The target was phage protein GP46.

Target sequence: MDNSKTVRLENWTDIQELVAMSIGTDKGRWWADPTFGSELWILKEEGKLDGTSAGKVRSYILESLAWLKTDGLVRSIECTAERTGKNEIRYVVTVVQPDGSSVFIKDVWYGIG

Starting minibinder sequence: NKYLKYVKQAKSPREYAFAVLEAVRHAKTLKELREAFEFLKKIDKNDPKFSSILFVFRNKKALLSQ

Computed backbone of the complex, before any changes:
């Protein structure tokens, strides 16, 4: 199948990889019974996107990333999300590292599909 | 550490790496952390997940060593 992990750009950071792993893993749903990941799959199973969906995506993403802050790996995490199409929500995660530098993760979450 | 059980049950490199991350995240003692490290060492060093999990490992080691 498709190797969704394409060659990464230079300057890809450990934090960016941990964020990607956290958002992209279905929390509580699969064989390993880990507490890791996001509940975005719940929203996808609800079906069509509506005016509340961007807020839900933002909330699920932030919940999946909370461990980075509680474990002291980051100083702060913020997320914005915006519906940009019928089944598309664009989000930006901003992570402030302990040294004060910022890391940005930008991606699109697709609802149905 | 129950998360080490999941490492041993992994059927792909991706599942293996995620299980190792969970074992590191949830280690409560330096002994448990050392046990997880033995599995971390087996991840392909060229896989971006290796360096990111090692980063989490170093942080946990520092916290448990206080």

Every structure here was predicted, and every verdict on binding was computed from the modelled interface rather than measured.

## Variant 1: F18->L

Changing F18->L in the binder's second helix increased predicted affinity greatly. The starting design could not be placed reliably on the target, whereas this variant settled with its new leucine against target M21 and W30. Both side chains are hydrophobic, so the likely difference was fit, with leucine suiting a space where the larger, rigid ring did not. This variant became the working design.

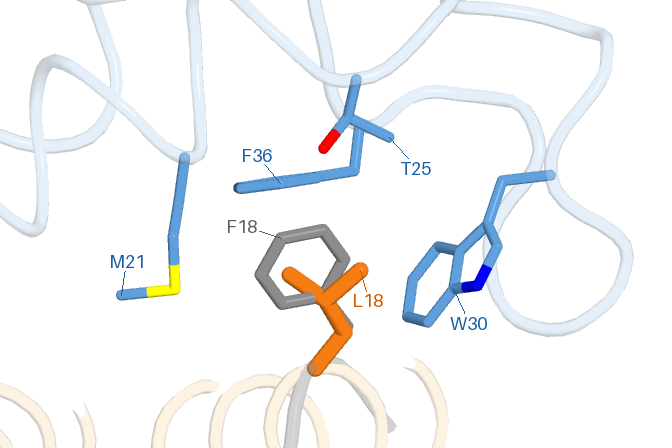
Binder F18->L is shown near target M21, T25, W30 and F36, with the old side chain gray, the new one orange and target residues blue. Here and below, any dashes link polar atoms that lie close in one sampled model; the description keeps to bonds found in a majority of the models.

## Variant 2: L18->M

At the same binder position, L18->M ranked worse. Methionine kept the contacts with target M21 and W30 and also reached F36, so lost contacts could not explain the result. Its more flexible chain may have been costlier to hold in place than branched leucine, which stayed in the working design.

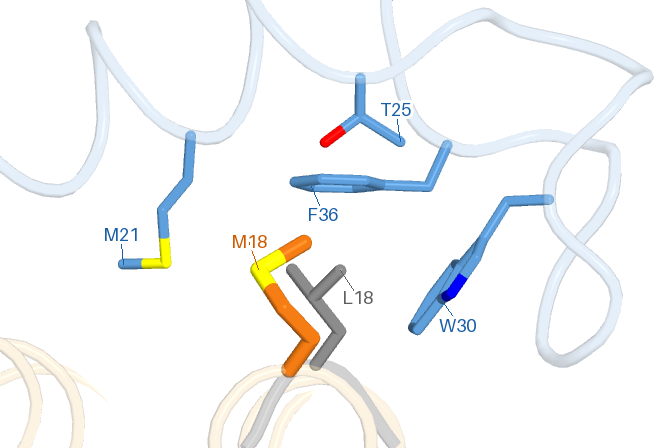
Binder L18->M is shown with target M21, T25, W30 and F36.

## Variant 3: Y6->A, E15->H, K49->R

The combination of Y6->A, E15->H and K49->R was computed to be unfavorable. Binder A6 still touched target W31 but no longer reached A32. Binder E15 had lain against target W31 and hydrogen-bonded to it, while histidine found no lasting partner. Binder R49 stayed on target M21 but lost the lysine's packing and salt bridge with E17.

A new hydrogen bond from binder S52 to the backbone of target D14 apparently did not offset these losses. No single change could be blamed, and none was kept.

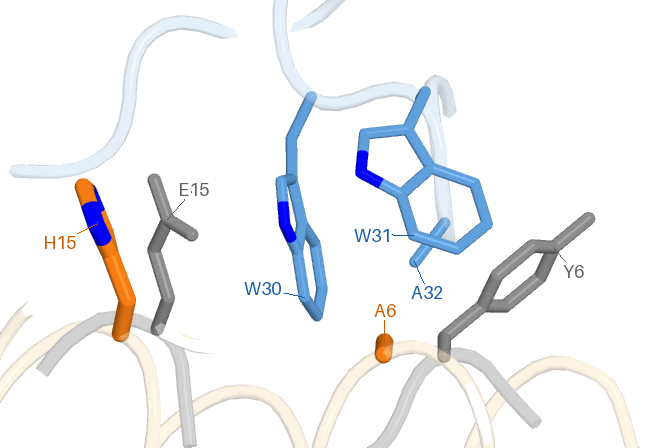
Binder Y6->A and E15->H appear beside target W30, W31 and A32.

## Variant 4: Y6->D, A10->I, R25->P

Predicted affinity decreased sharply with Y6->D, A10->I and R25->P, and no dependable complex emerged. In the working design, binder Y6 rested on target W31 and A32, binder A10 grazed W31, and binder R25 lay against target W67 while forming a salt bridge with D71. Proline was a plausible culprit, because it removes the charge and tends to disrupt a helix, but the changes were not tested separately here. All were discarded.

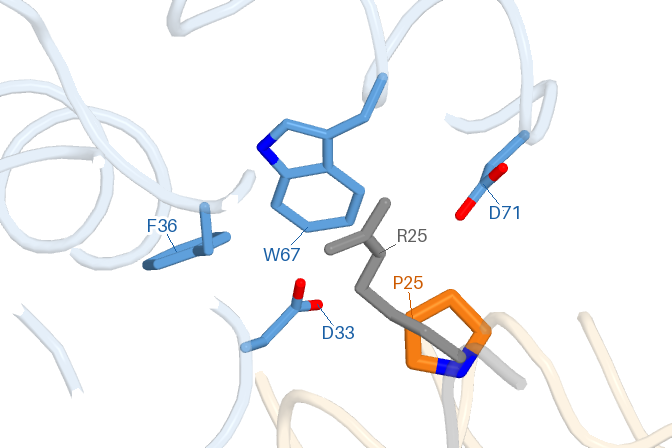
Binder R25->P is overlaid on the working design's pose, near target D33, F36, W67 and D71.

## Variant 5: R25->K

The single change R25->K ranked far worse, leaving the binder without a well-defined position on the target. Lysine preserved the positive charge, so charge alone seemed insufficient. Arginine is longer and ends in a flat guanidinium group, which may have let it lie on target W67 and pair with D71 at once. Binder R25 was retained.

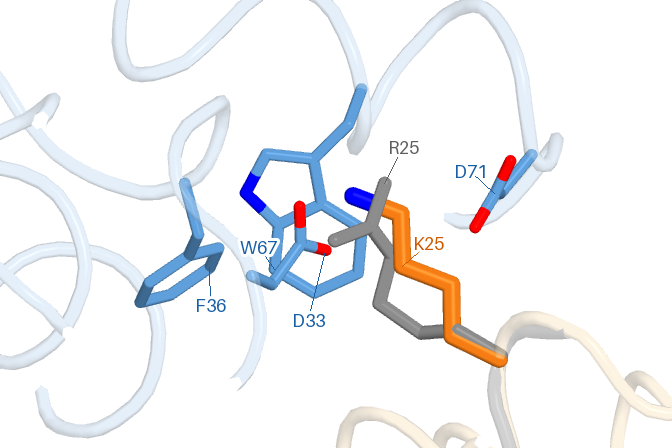
Binder R25->K is superimposed on the working design's pose, with target D33, F36, W67 and D71.

## Variant 6: R25->Y

R25->Y was computed to be strongly unfavorable, again with no trustworthy placement. An aromatic ring could in principle rest against target W67, but tyrosine cannot form a salt bridge with D71. Together with the lysine result, this suggested that the site needed both the shape and the charge of arginine. The working design was unchanged.

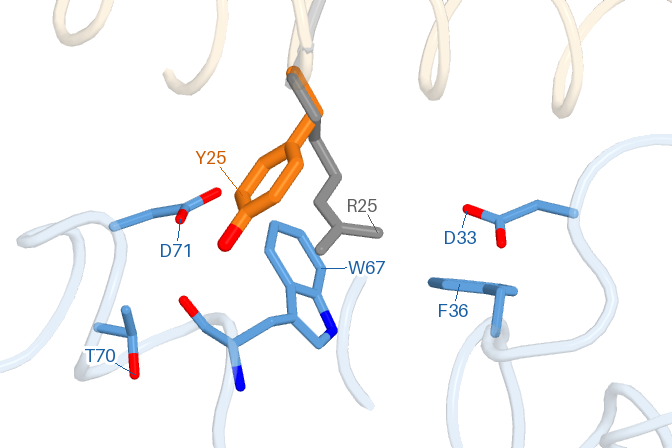
Binder R25->Y is laid onto the working design's pose, beside target D33, F36, W67, T70 and D71.

## Variant 7: S52->A

With S52->A in the binder's fourth helix, predicted affinity increased greatly. Like serine, alanine sat against target D14, E17 and L18, but its backbone also formed a hydrogen bond to D14. Alanine favors helices and has no hydroxyl to accommodate, so it may have helped this segment settle into a position that allowed the bond. The change was carried into the working design.

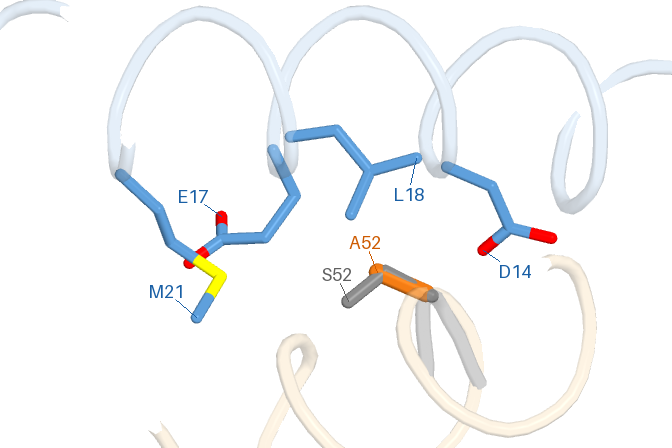
Binder S52->A is shown among target D14, E17, L18 and M21.

## Variant 8: E15->D, A19->V, E22->Q

Made together in the second helix, E15->D, A19->V and E22->Q ranked better. Binder E15 had by now only brushed target W30, whereas the shorter aspartate hydrogen-bonded to W30 and W31 and lay against W31. Binder V19 extended the alanine's contact with target W30 to W31. Binder E22 had touched target F36 and held its negative charge near that of D33; neutral glutamine hydrogen-bonded to D33 and rested on W30 and F36.

Elsewhere, binder Y3 gained a hydrogen bond to target D33 and binder I53 met target M21, while binder L18 and V56 lost contact with target F36 and W67, respectively. Relief of repulsion and a closer fit around the tryptophans could both have contributed, although no change was isolated. All three entered the working design.

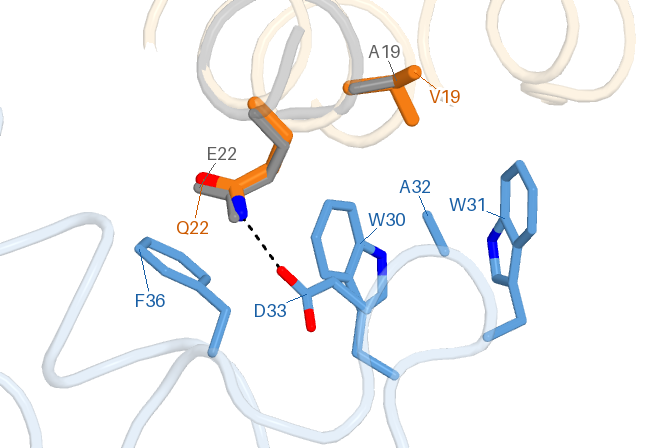
Binder E22->Q and A19->V appear with target W30, W31, A32, D33 and F36.

## Variant 9: A10->E

A10->E, in a binder loop, decreased predicted affinity. Alanine had made only glancing contact with target W31. Glutamate made no persistent contact, and neighboring binder Q9 lost its packing on W31. The larger, charged residue may have disturbed the loop and the adjoining helix, so alanine stayed.

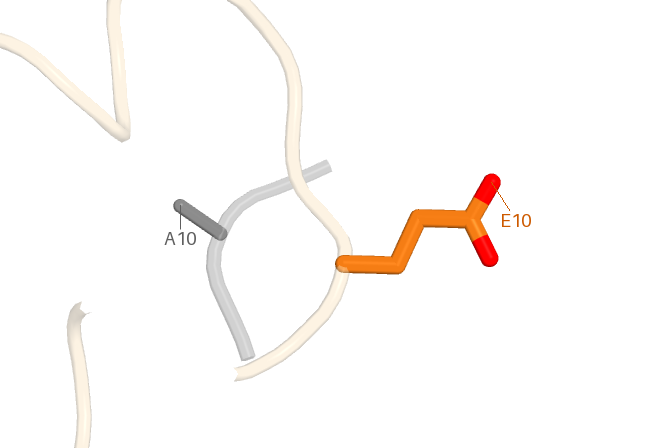
Binder A10->E is shown with the old binder laid onto the new pose and no target residue near enough to draw.

## Variant 10: R14->A

Predicted affinity was essentially unchanged by R14->A. Binder R14 had hydrogen-bonded to target T25 and the backbone of G24, and alanine replaced neither interaction. The bond from binder Q22 to target D33 also disappeared, as did the contact of binder I53 with target M21. The contacts did not explain this tolerance, though hydrogen bonds that compete with water often contribute little. The working design kept R14.

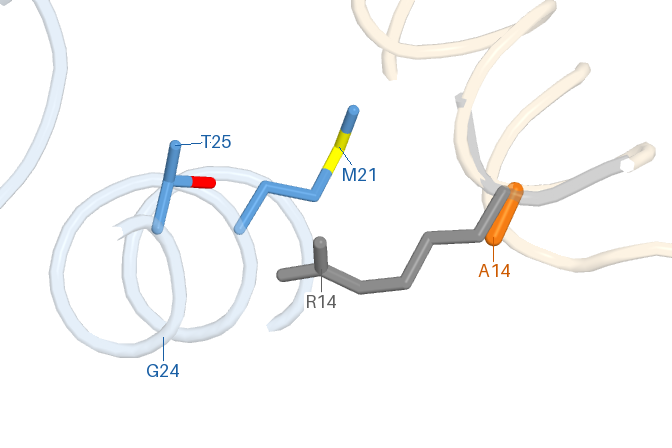
Binder R14->A is shown near target M21, G24 and T25.

## Variant 11: R25->P, A52->G, F55->V

A variant carrying R25->P, A52->G and F55->V ranked far worse and yielded no reliable complex. It removed the arginine that engaged target W67 and D71, the methyl group beside target D14, E17 and L18, and the ring that covered target N11, D14, I15, L18 and L73. Proline and glycine can also destabilize helices. Given the earlier results at binder position 25, losing arginine might have been enough, so the other changes could not be judged. None was adopted.

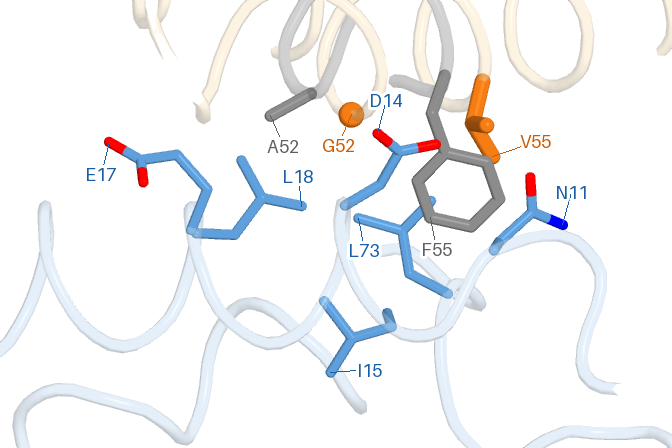
Binder F55->V and A52->G are overlaid on the working design's pose, with target N11, D14, I15, E17, L18 and L73.

## Variant 12: A52->S

The reversal A52->S was computed to be roughly neutral. Serine kept the packing on target D14, E17 and L18, and this time it also kept the backbone hydrogen bond to D14. The large advantage of alanine in variant 7 thus depended on context: perhaps the changes from variant 8 now held the binder in place with either residue. Alanine remained.

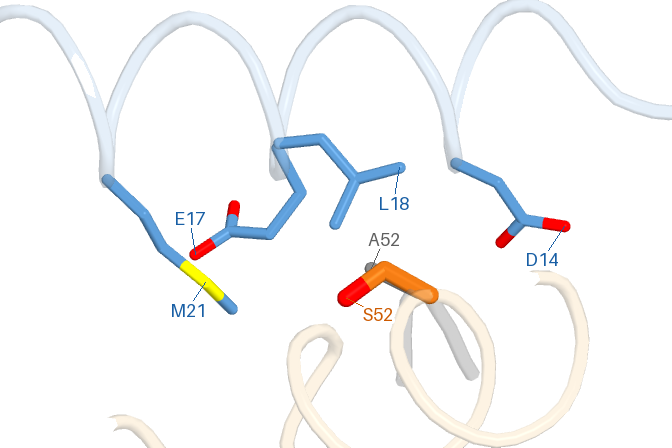
Binder A52->S appears among target D14, E17, L18 and M21.

## Variant 13: Y6->D

On its own, Y6->D ranked about level with the working design. Aspartate still touched target W31 but not A32, whose backbone gained a possibly compensating hydrogen bond from binder K2. This hinted that the other changes had driven the result in variant 4, although the surrounding sequence had since changed. Binder Y6 was kept.

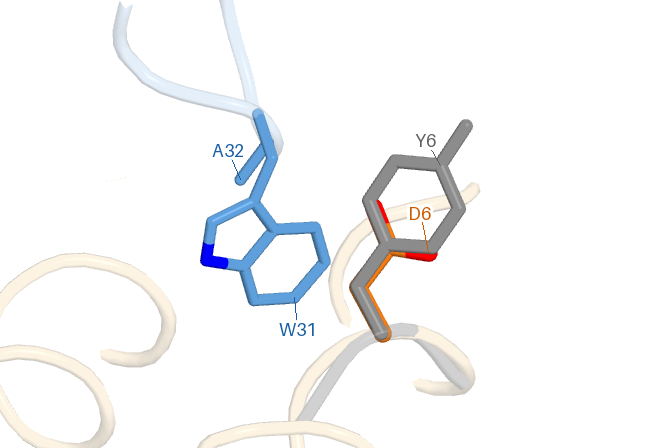
Binder Y6->D is shown beside target W31 and A32.

## Variant 14: F55->H

F55->H made little difference to predicted affinity. Phenylalanine had spread across target N11, D14, I15, L18 and L73, whereas histidine touched only D14 and formed a hydrogen bond with it. The polar interaction may have balanced the loss of broad packing. The working design retained F55.

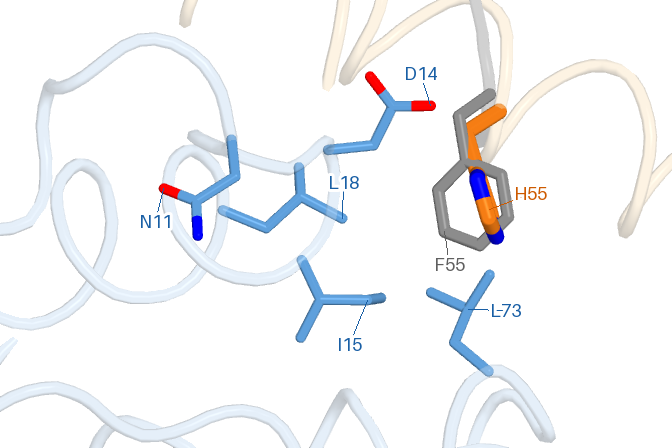
Binder F55->H is shown with target N11, D14, I15, L18 and L73.

## Variant 15: K49->M

The ranking hardly moved with K49->M. Methionine lay against target E17 and M21 as lysine had, but without the salt bridge to E17. Packing by the long side chain therefore seemed more important than its charge, a reading compatible with variant 3, where arginine kept the charge but left E17. Lysine stayed.

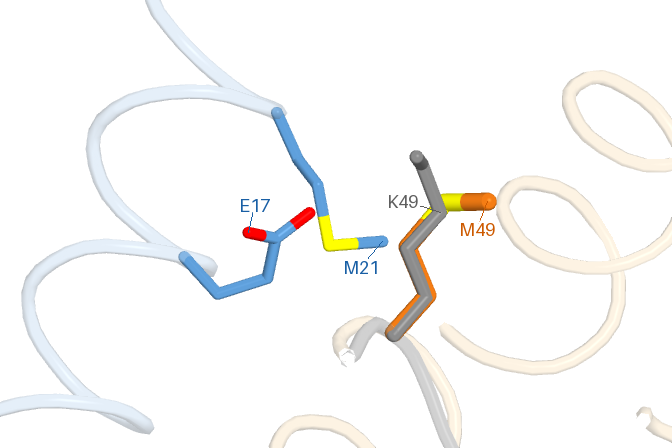
Binder K49->M appears next to target E17 and M21.

## Variant 16: R14->S

R14->S was computed to be neither favorable nor unfavorable. Serine lost the hydrogen bonds to target G24 and T25, and binder Q22 again lost its bond to target D33. As with alanine, the result suggested that these interactions added little overall. The change was not carried forward.

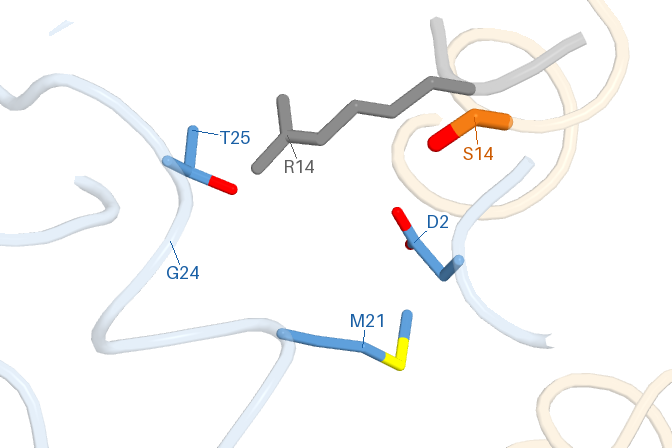
Binder R14->S is shown with target D2, M21, G24 and T25.

## The resulting design

The best design overall was variant 8, which ranked far better than the start and had a confidently predicted interface. It carried E15->D, F18->L, A19->V, E22->Q and S52->A.

Final sequence: NKYLKYVKQAKSPRDYALVVLQAVRHAKTLKELREAFEFLKKIDKNDPKFSAILFVFRNKKALLSQ

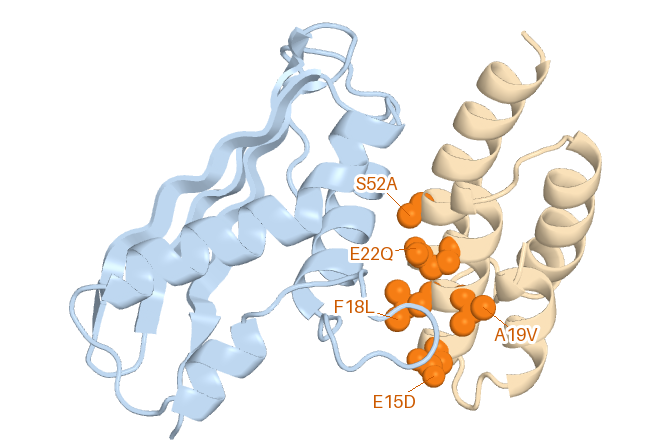
The whole final complex is shown with the target pale blue, the binder pale orange and side chains that differ from the start as orange spheres.

The predictions favored a binder whose second and fourth helices covered the target's hydrophobic residues and offered polar partners to the nearby acids. The clearest preferences were leucine at binder position 18, against target M21 and W30, and arginine at position 25, engaging target W67 and D71. Binder D15, V19 and Q22 were favored as a group around target W30, W31 and D33. Position 52 suited a small residue whose backbone could bond to target D14, with alanine the more dependable choice. Binder L21 and V56 supplied further hydrophobic packing but were never varied.

Binder positions 6, 14, 49 and 55 were more permissive, accepting aspartate, alanine or serine, methionine, and histidine, respectively. The predictions argued against phenylalanine or methionine at position 18, glutamate at position 10, and every tested variant that gave up the arginine at position 25.